User: A methionine on a target helix meets both the framework and the CDR3 loop of this nanobody. The target is a DUF302 domain-containing protein from Bacteroidota.

Target: MFIENTSKYDFTETAQRLNDAVLAGGWTLLAIHDLKDTLHKKGFEVLPVRVFEVCKGSLSVKMLERDKERLFSSLMPCRVSVYETSQGVTKISRLNAAIMAKEYGGIVEEVMGAAFEQMEMILEPLIIKQ

Starting nanobody: QVQLQESGGGLVQAGGSLRLSCAGSGRGFRIVFAAWFRQAPGKEREFVSSINMDDGSTVYRDSVKGRFTIARDNAANAVYLQMNSLKPEDTAVYYCAAEDEATGRIYWGQGTQVTVSS

How do they fit together?

Model: That methionine is target Met121, touched by binder Phe37 and Ile106. CDR3 also contacts target Ala114, Glu117, Gln118, Lys56 and Lys62, while CDR1 and CDR2 reach target Gly25 and Ala24. Numbering runs sequentially along each chain, not by an antibody scheme. All structures and outcomes come from a model's prediction and rating of the interface, not from measurement.

User: The starting design is our reference until something outranks it. In CDR3, binder Gly104 has a backbone hydrogen bond with target Gln118. What does glycine 104 to lysine do?

Model: It ranks lower. The model cannot place the nanobody reliably, perhaps because a long side chain has little room here.

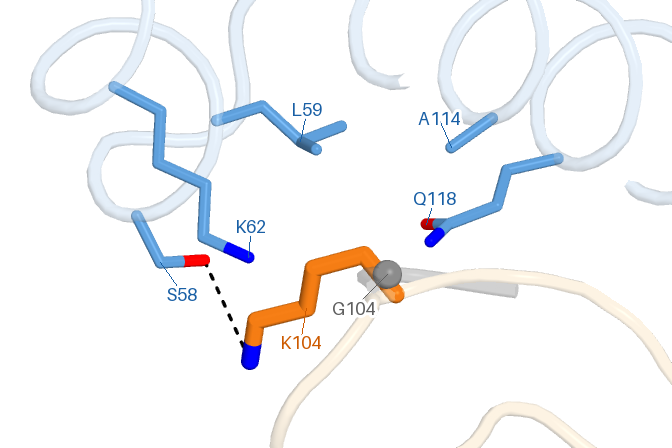
Glycine 104 to lysine near target Leu59, Lys62 and Gln118, with the old residue gray, the new orange and the target blue. Here and below, any dashes link polar atoms that lie close in one sampled model; the text follows the consensus of the predictions, so the two can differ.

User: Binder Val59 in CDR2 rests against target Ala24. What about valine 59 to serine?

Model: The design ranks lower, with no dependable pose. A small polar group may be a poor substitute for valine's nonpolar contact.

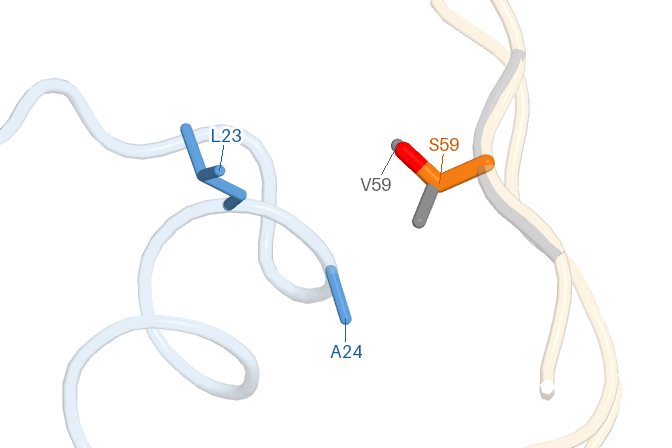
Valine 59 to serine, overlaid on the earlier pose beside target Leu23 and Ala24.

User: And valine 59 to alanine, at that same contact with target Ala24?

Model: This also ranks lower and leaves the placement uncertain. Alanine is nonpolar, so lost bulk is the likelier explanation for both results.

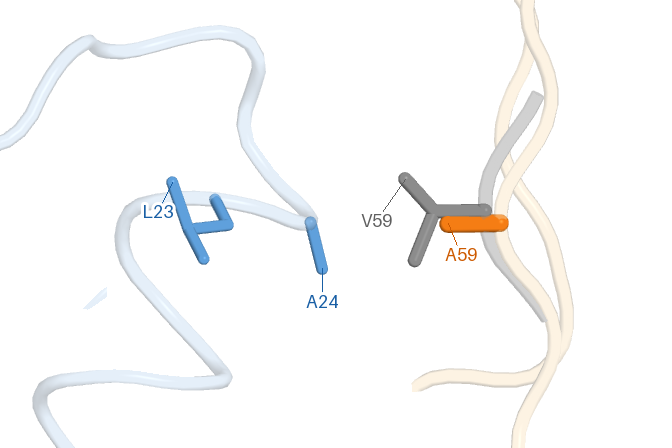
Valine 59 to alanine beside target Leu23 and Ala24.

User: Binder Phe33 in CDR1 lies on target Gly25. How does phenylalanine 33 to alanine fare?

Model: It ranks lower, and no clear pose emerges. Glycine leaves the target backbone accessible to a flat ring, which a methyl group probably cannot replace.

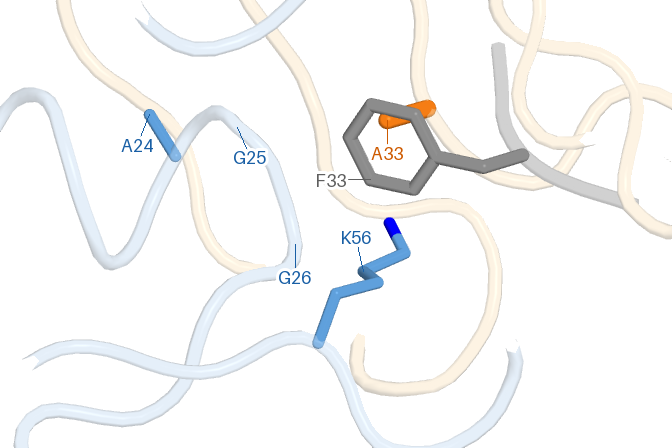
Phenylalanine 33 to alanine near target Ala24, Gly25 and Gly26.

User: Binder Ala102 in CDR3 makes a backbone hydrogen bond to target Lys62. What follows from alanine 102 to serine?

Model: The mutation ranks higher and becomes part of the reference. The backbone bond stays. Binder Phe47 gains contact with target Glu124, and binder Asn52 touches target Ala24 and hydrogen bonds to its backbone, while binder Val59 leaves Ala24. The hydroxyl may favor a different seating of the loop, though it shows no target partner of its own.

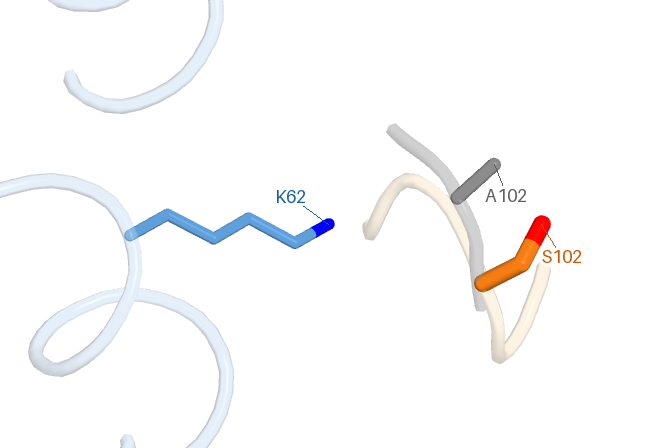
Alanine 102 to serine beside target Lys62.

User: With Ser102 in place, what about glycine 104 to methionine, at the backbone bond to target Gln118?

Model: It ranks lower. Methionine keeps the bond and touches target Leu59, Lys62, Glu110, Val111 and Ala114, but the nanobody shifts. Binder Phe33 trades target Met121 for Gly26, and binder Phe37 and Phe47 lose target Glu124. New contacts, including a salt bridge from binder Glu44 to target Lys8, apparently do not repay the cost of fitting in a side chain.

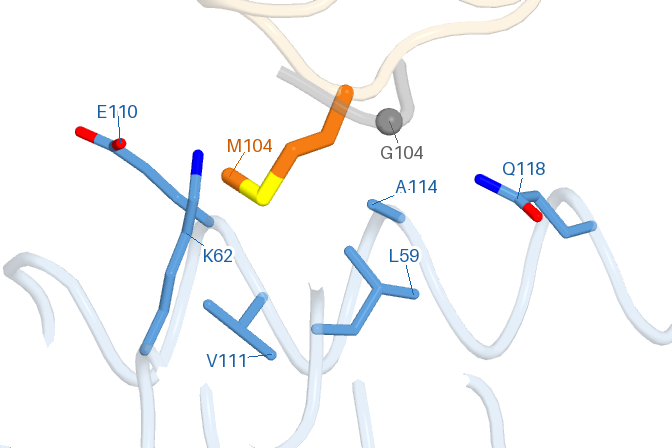
Glycine 104 to methionine among target Leu59, Lys62, Ala114 and Gln118.

User: Binder Ile106 in CDR3 touches target Glu117, Gln118 and Met121, with a backbone hydrogen bond to Glu117. How does isoleucine 106 to leucine compare?

Model: Leucine ranks lower. It loses both interactions with Glu117, and the pose moves, rearranging the binder's aromatic contacts as in the previous round. Isoleucine's particular shape seems to matter beyond its hydrophobicity.

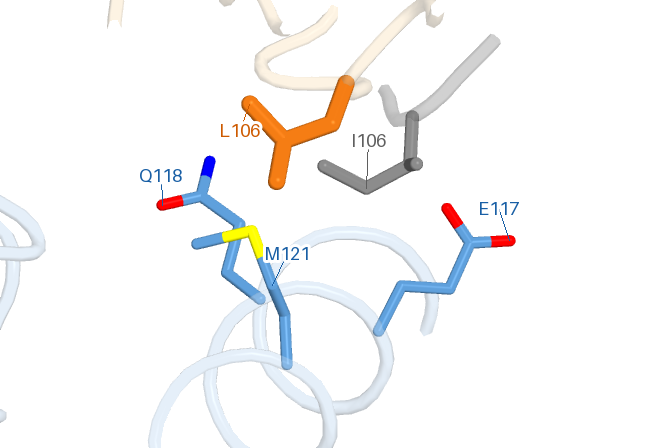
Isoleucine 106 to leucine against target Glu117, Gln118 and Met121.

User: Binder Ser102 holds the backbone bond to target Lys62. What does serine 102 to threonine change?

Model: The ranking is essentially level, so serine stays. The bond persists, and the position appears to accept either small hydroxyl side chain.

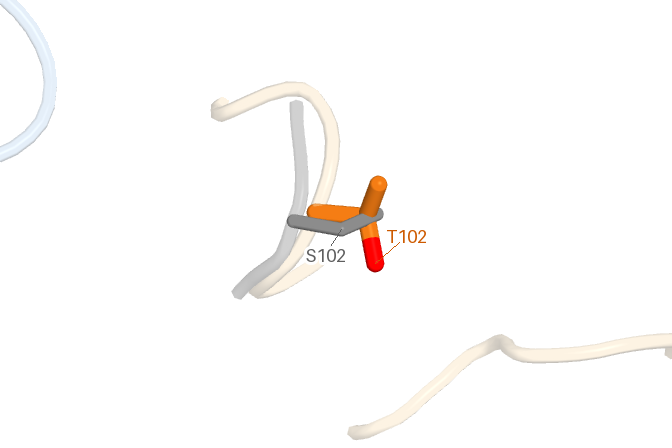
Serine 102 to threonine, with no target residue near enough to draw.

User: Binder Ala35 in CDR1 only grazes target Met121. What happens with alanine 35 to glycine?

Model: It ranks higher, so the reference now carries Gly35 and Ser102. Contact with Met121 remains marginal, but binder Phe33 now reaches target Ile122. Removing the methyl may give the nearby ring room to settle.

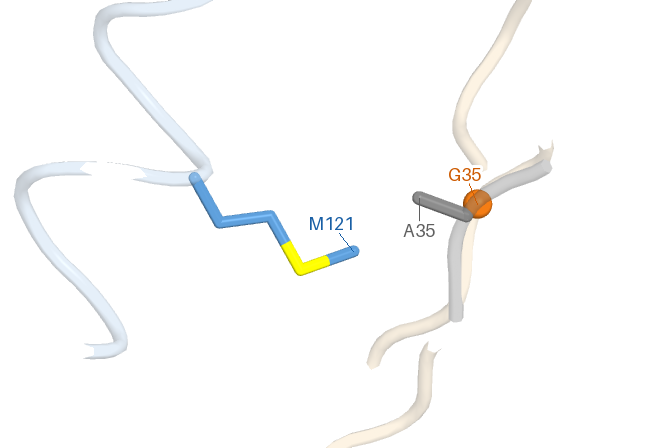
Alanine 35 to glycine near target Met121.

User: Binder Glu99 in CDR3 forms a salt bridge with target Lys56, and touches and hydrogen bonds to target Gln118. What about glutamate 99 to isoleucine?

Model: That ranks lower. Isoleucine touches target Gln118 and Met121 but can make neither polar bond, which is the likely cost. Other losses include binder Phe33's contact with target Ile122 and binder Ile106's bond to target Glu117.

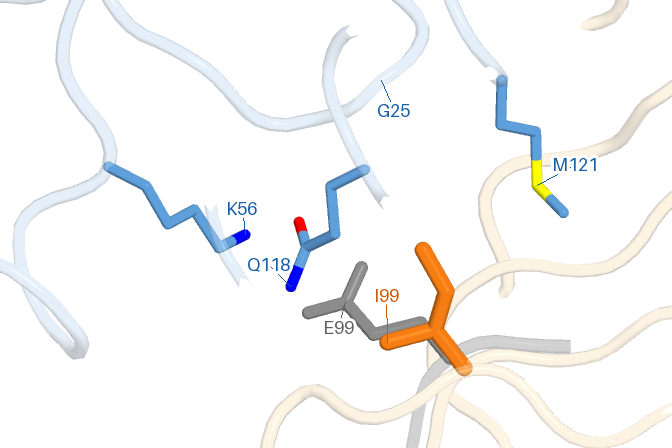
Glutamate 99 to isoleucine near target Lys56, Gln118 and Met121.

User: Binder Val32 in CDR1 has no consistent contact with the target. How does valine 32 to alanine do?

Model: It ranks far lower. Alanine has no regular partner either, yet binder Phe33 loses target Ile122 and binder Ala97 loses target Met121. Direct contacts do not explain the drop; valine may support the loop that positions Phe33.

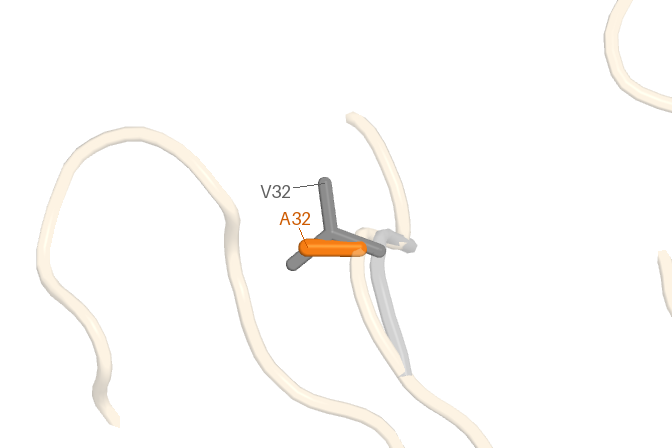
Valine 32 to alanine, with no target residue within drawing range.

User: What about glutamate 99 to tyrosine, replacing the partner of target Lys56 and Gln118?

Model: The design ranks far lower and has no trustworthy pose. Like isoleucine, tyrosine removes the charge facing Lys56, and its ring may add crowding.

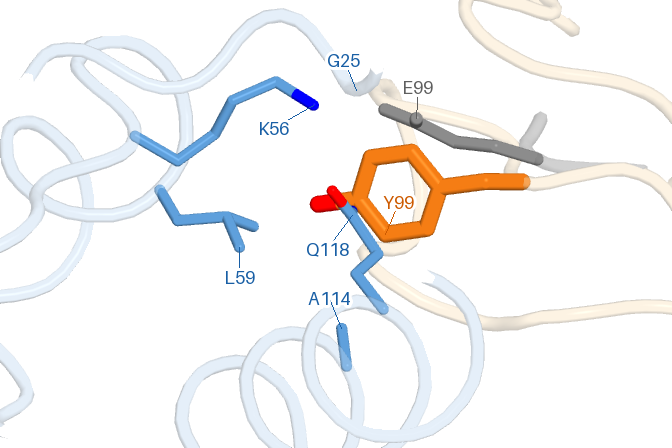
Glutamate 99 to tyrosine, overlaid on the earlier pose near target Lys56, Leu59 and Gln118.

User: How does glycine 104 to serine fare at the backbone bond to target Gln118?

Model: It ranks far lower. Serine keeps that bond and touches target Leu59, but binder Ser102 loses its bond to target Lys62, and binder Phe33 leaves target Ile122. Together with lysine and methionine, this suggests the loop needs glycine's small size or backbone freedom.

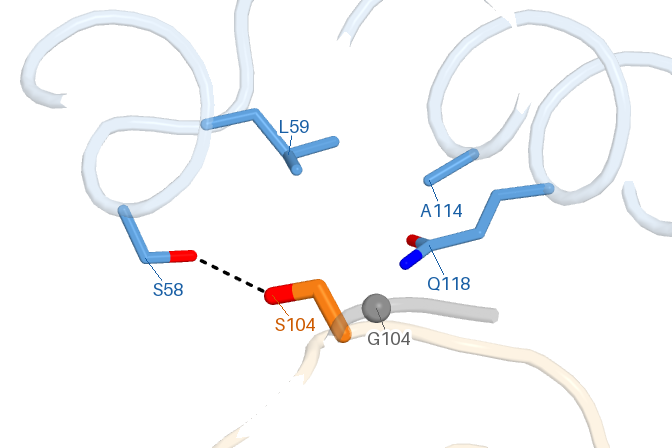
Glycine 104 to serine near target Ser58, Leu59, Ala114 and Gln118.

User: Binder Phe33 now spans target Ala24, Gly25, Met121 and Ile122. What does phenylalanine 33 to aspartate do?

Model: Aspartate ranks far lower, with the complex poorly defined. A short, charged side chain probably cannot cover this nonpolar patch and is costly to bury.

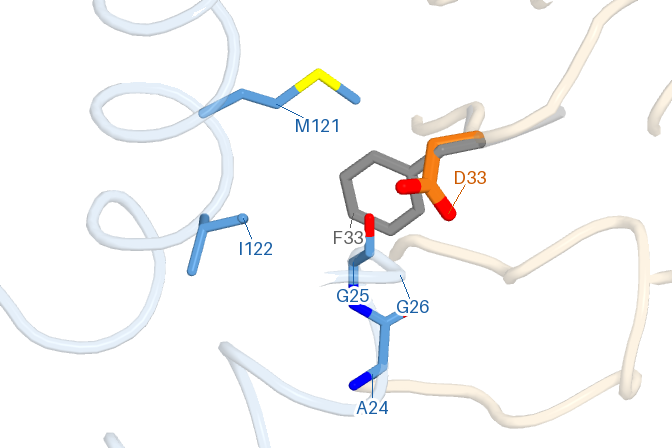
Phenylalanine 33 to aspartate, overlaid on the earlier pose near target Ala24, Gly25, Met121 and Ile122.

User: Binder Ser57 in CDR2 just brushes target Ala24. What comes of serine 57 to arginine?

Model: It ranks far higher, and Arg57 joins Gly35 and Ser102 in the reference. Arginine lies against target Leu23 and Ala24. No salt bridge appears, so the gain plausibly comes from its long side chain covering more of this helix.

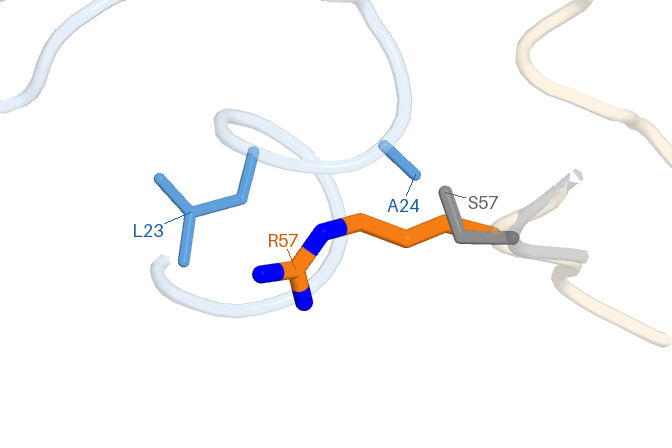
Serine 57 to arginine beside target Leu23 and Ala24.

User: On that reference, what about isoleucine 106 to methionine, where the binder meets target Glu117, Gln118 and Met121?

Model: The mutation ranks far lower. Methionine keeps those contacts and the backbone bond to Glu117. Binder Arg105 stops resting against Glu117, while binder Trp108 gains Met121. These changes hardly explain so large a drop, but as with leucine, losing isoleucine's branch near the backbone may loosen the loop.

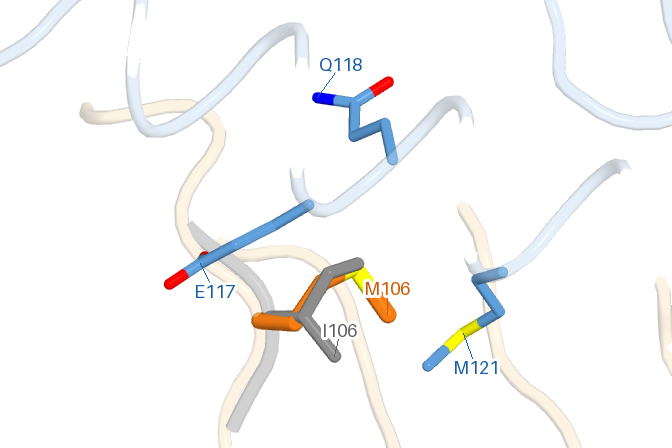
Isoleucine 106 to methionine against target Glu117, Gln118 and Met121.

User: Binder Arg57 covers target Leu23 and Ala24. How does arginine 57 to isoleucine compare?

Model: Isoleucine ranks lower. It reaches only Ala24, and binder Asn52 no longer nestles against that residue, although binder Glu44 picks up target Lys129. As with serine, shorter reach is a likely limitation.

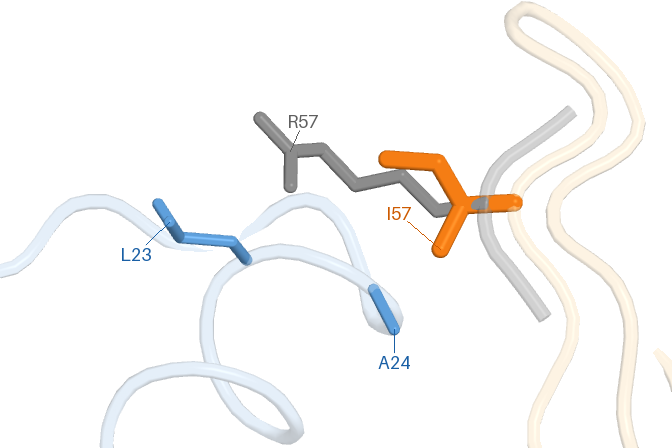
Arginine 57 to isoleucine beside target Leu23 and Ala24.

User: What does phenylalanine 33 to alanine do in this reference, where the ring touches target Ala24, Gly25, Met121 and Ile122?

Model: Here it ranks far lower. Alanine retains only a glancing contact with Gly25. Binder Ala97 loses target Met121, and binder Arg105 loses its packing against target Ala114 and Glu117, though binder Asn52 gains a bond to the backbone of target Leu23. The ring probably steadies the wider interface.

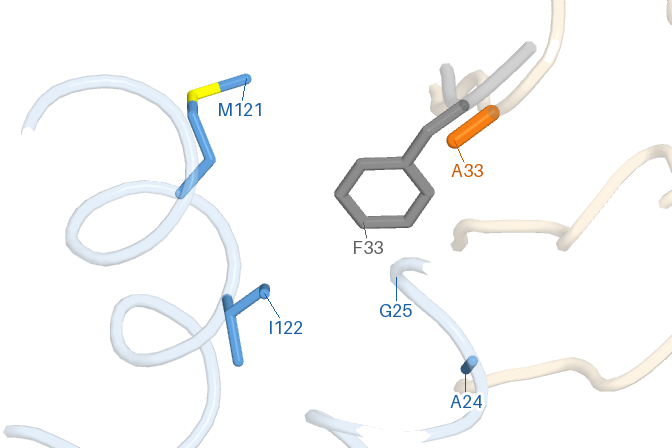
Phenylalanine 33 to alanine near target Ala24, Gly25, Met121 and Ile122.

User: Which design is best overall?

Model: It combines alanine 35 to glycine, serine 57 to arginine and alanine 102 to serine. It ranks far higher than the start, and its interface is predicted with confidence.

Final nanobody: QVQLQESGGGLVQAGGSLRLSCAGSGRGFRIVFAGWFRQAPGKEREFVSSINMDDGRTVYRDSVKGRFTIARDNAANAVYLQMNSLKPEDTAVYYCAAEDESTGRIYWGQGTQVTVSS

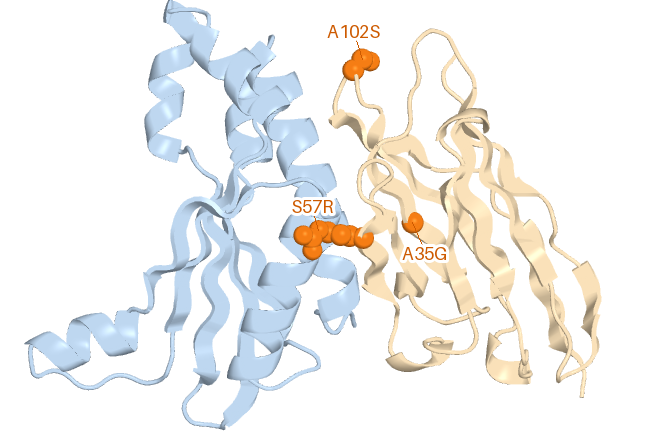
The final complex, with the target pale blue, the binder pale orange and the mutated side chains as orange spheres.

User: What does this target want from a binder?

Model: The predictions favor a closely fitted nonpolar center around target Met121. Binder Phe33 supplies a ring bridging target Ala24 and Gly25 to Met121 and Ile122, and binder Ile106 suits the helix better than leucine or methionine. Nearby in the binder, valine at 32 and glycine at 35 are preferred, probably for support and space.

Around that center, they favor binder Glu99 facing target Lys56 and Gln118, a long arginine at 57 over target Leu23 and Ala24, and serine or threonine at 102 with glycine at 104, where CDR3 makes backbone bonds. Binder Val59, which ends up against target Pro125, outranks smaller residues in the starting design. Framework Phe37 and Phe47 touch target Glu124, and binder Asp62 pairs with target Tyr9 and Arg17, but no round tests those positions.

The predictions disfavor adding a side chain at binder position 104, removing the ring at 33 or the charge at 99, reshaping 106, and shortening 32, 57 or 59.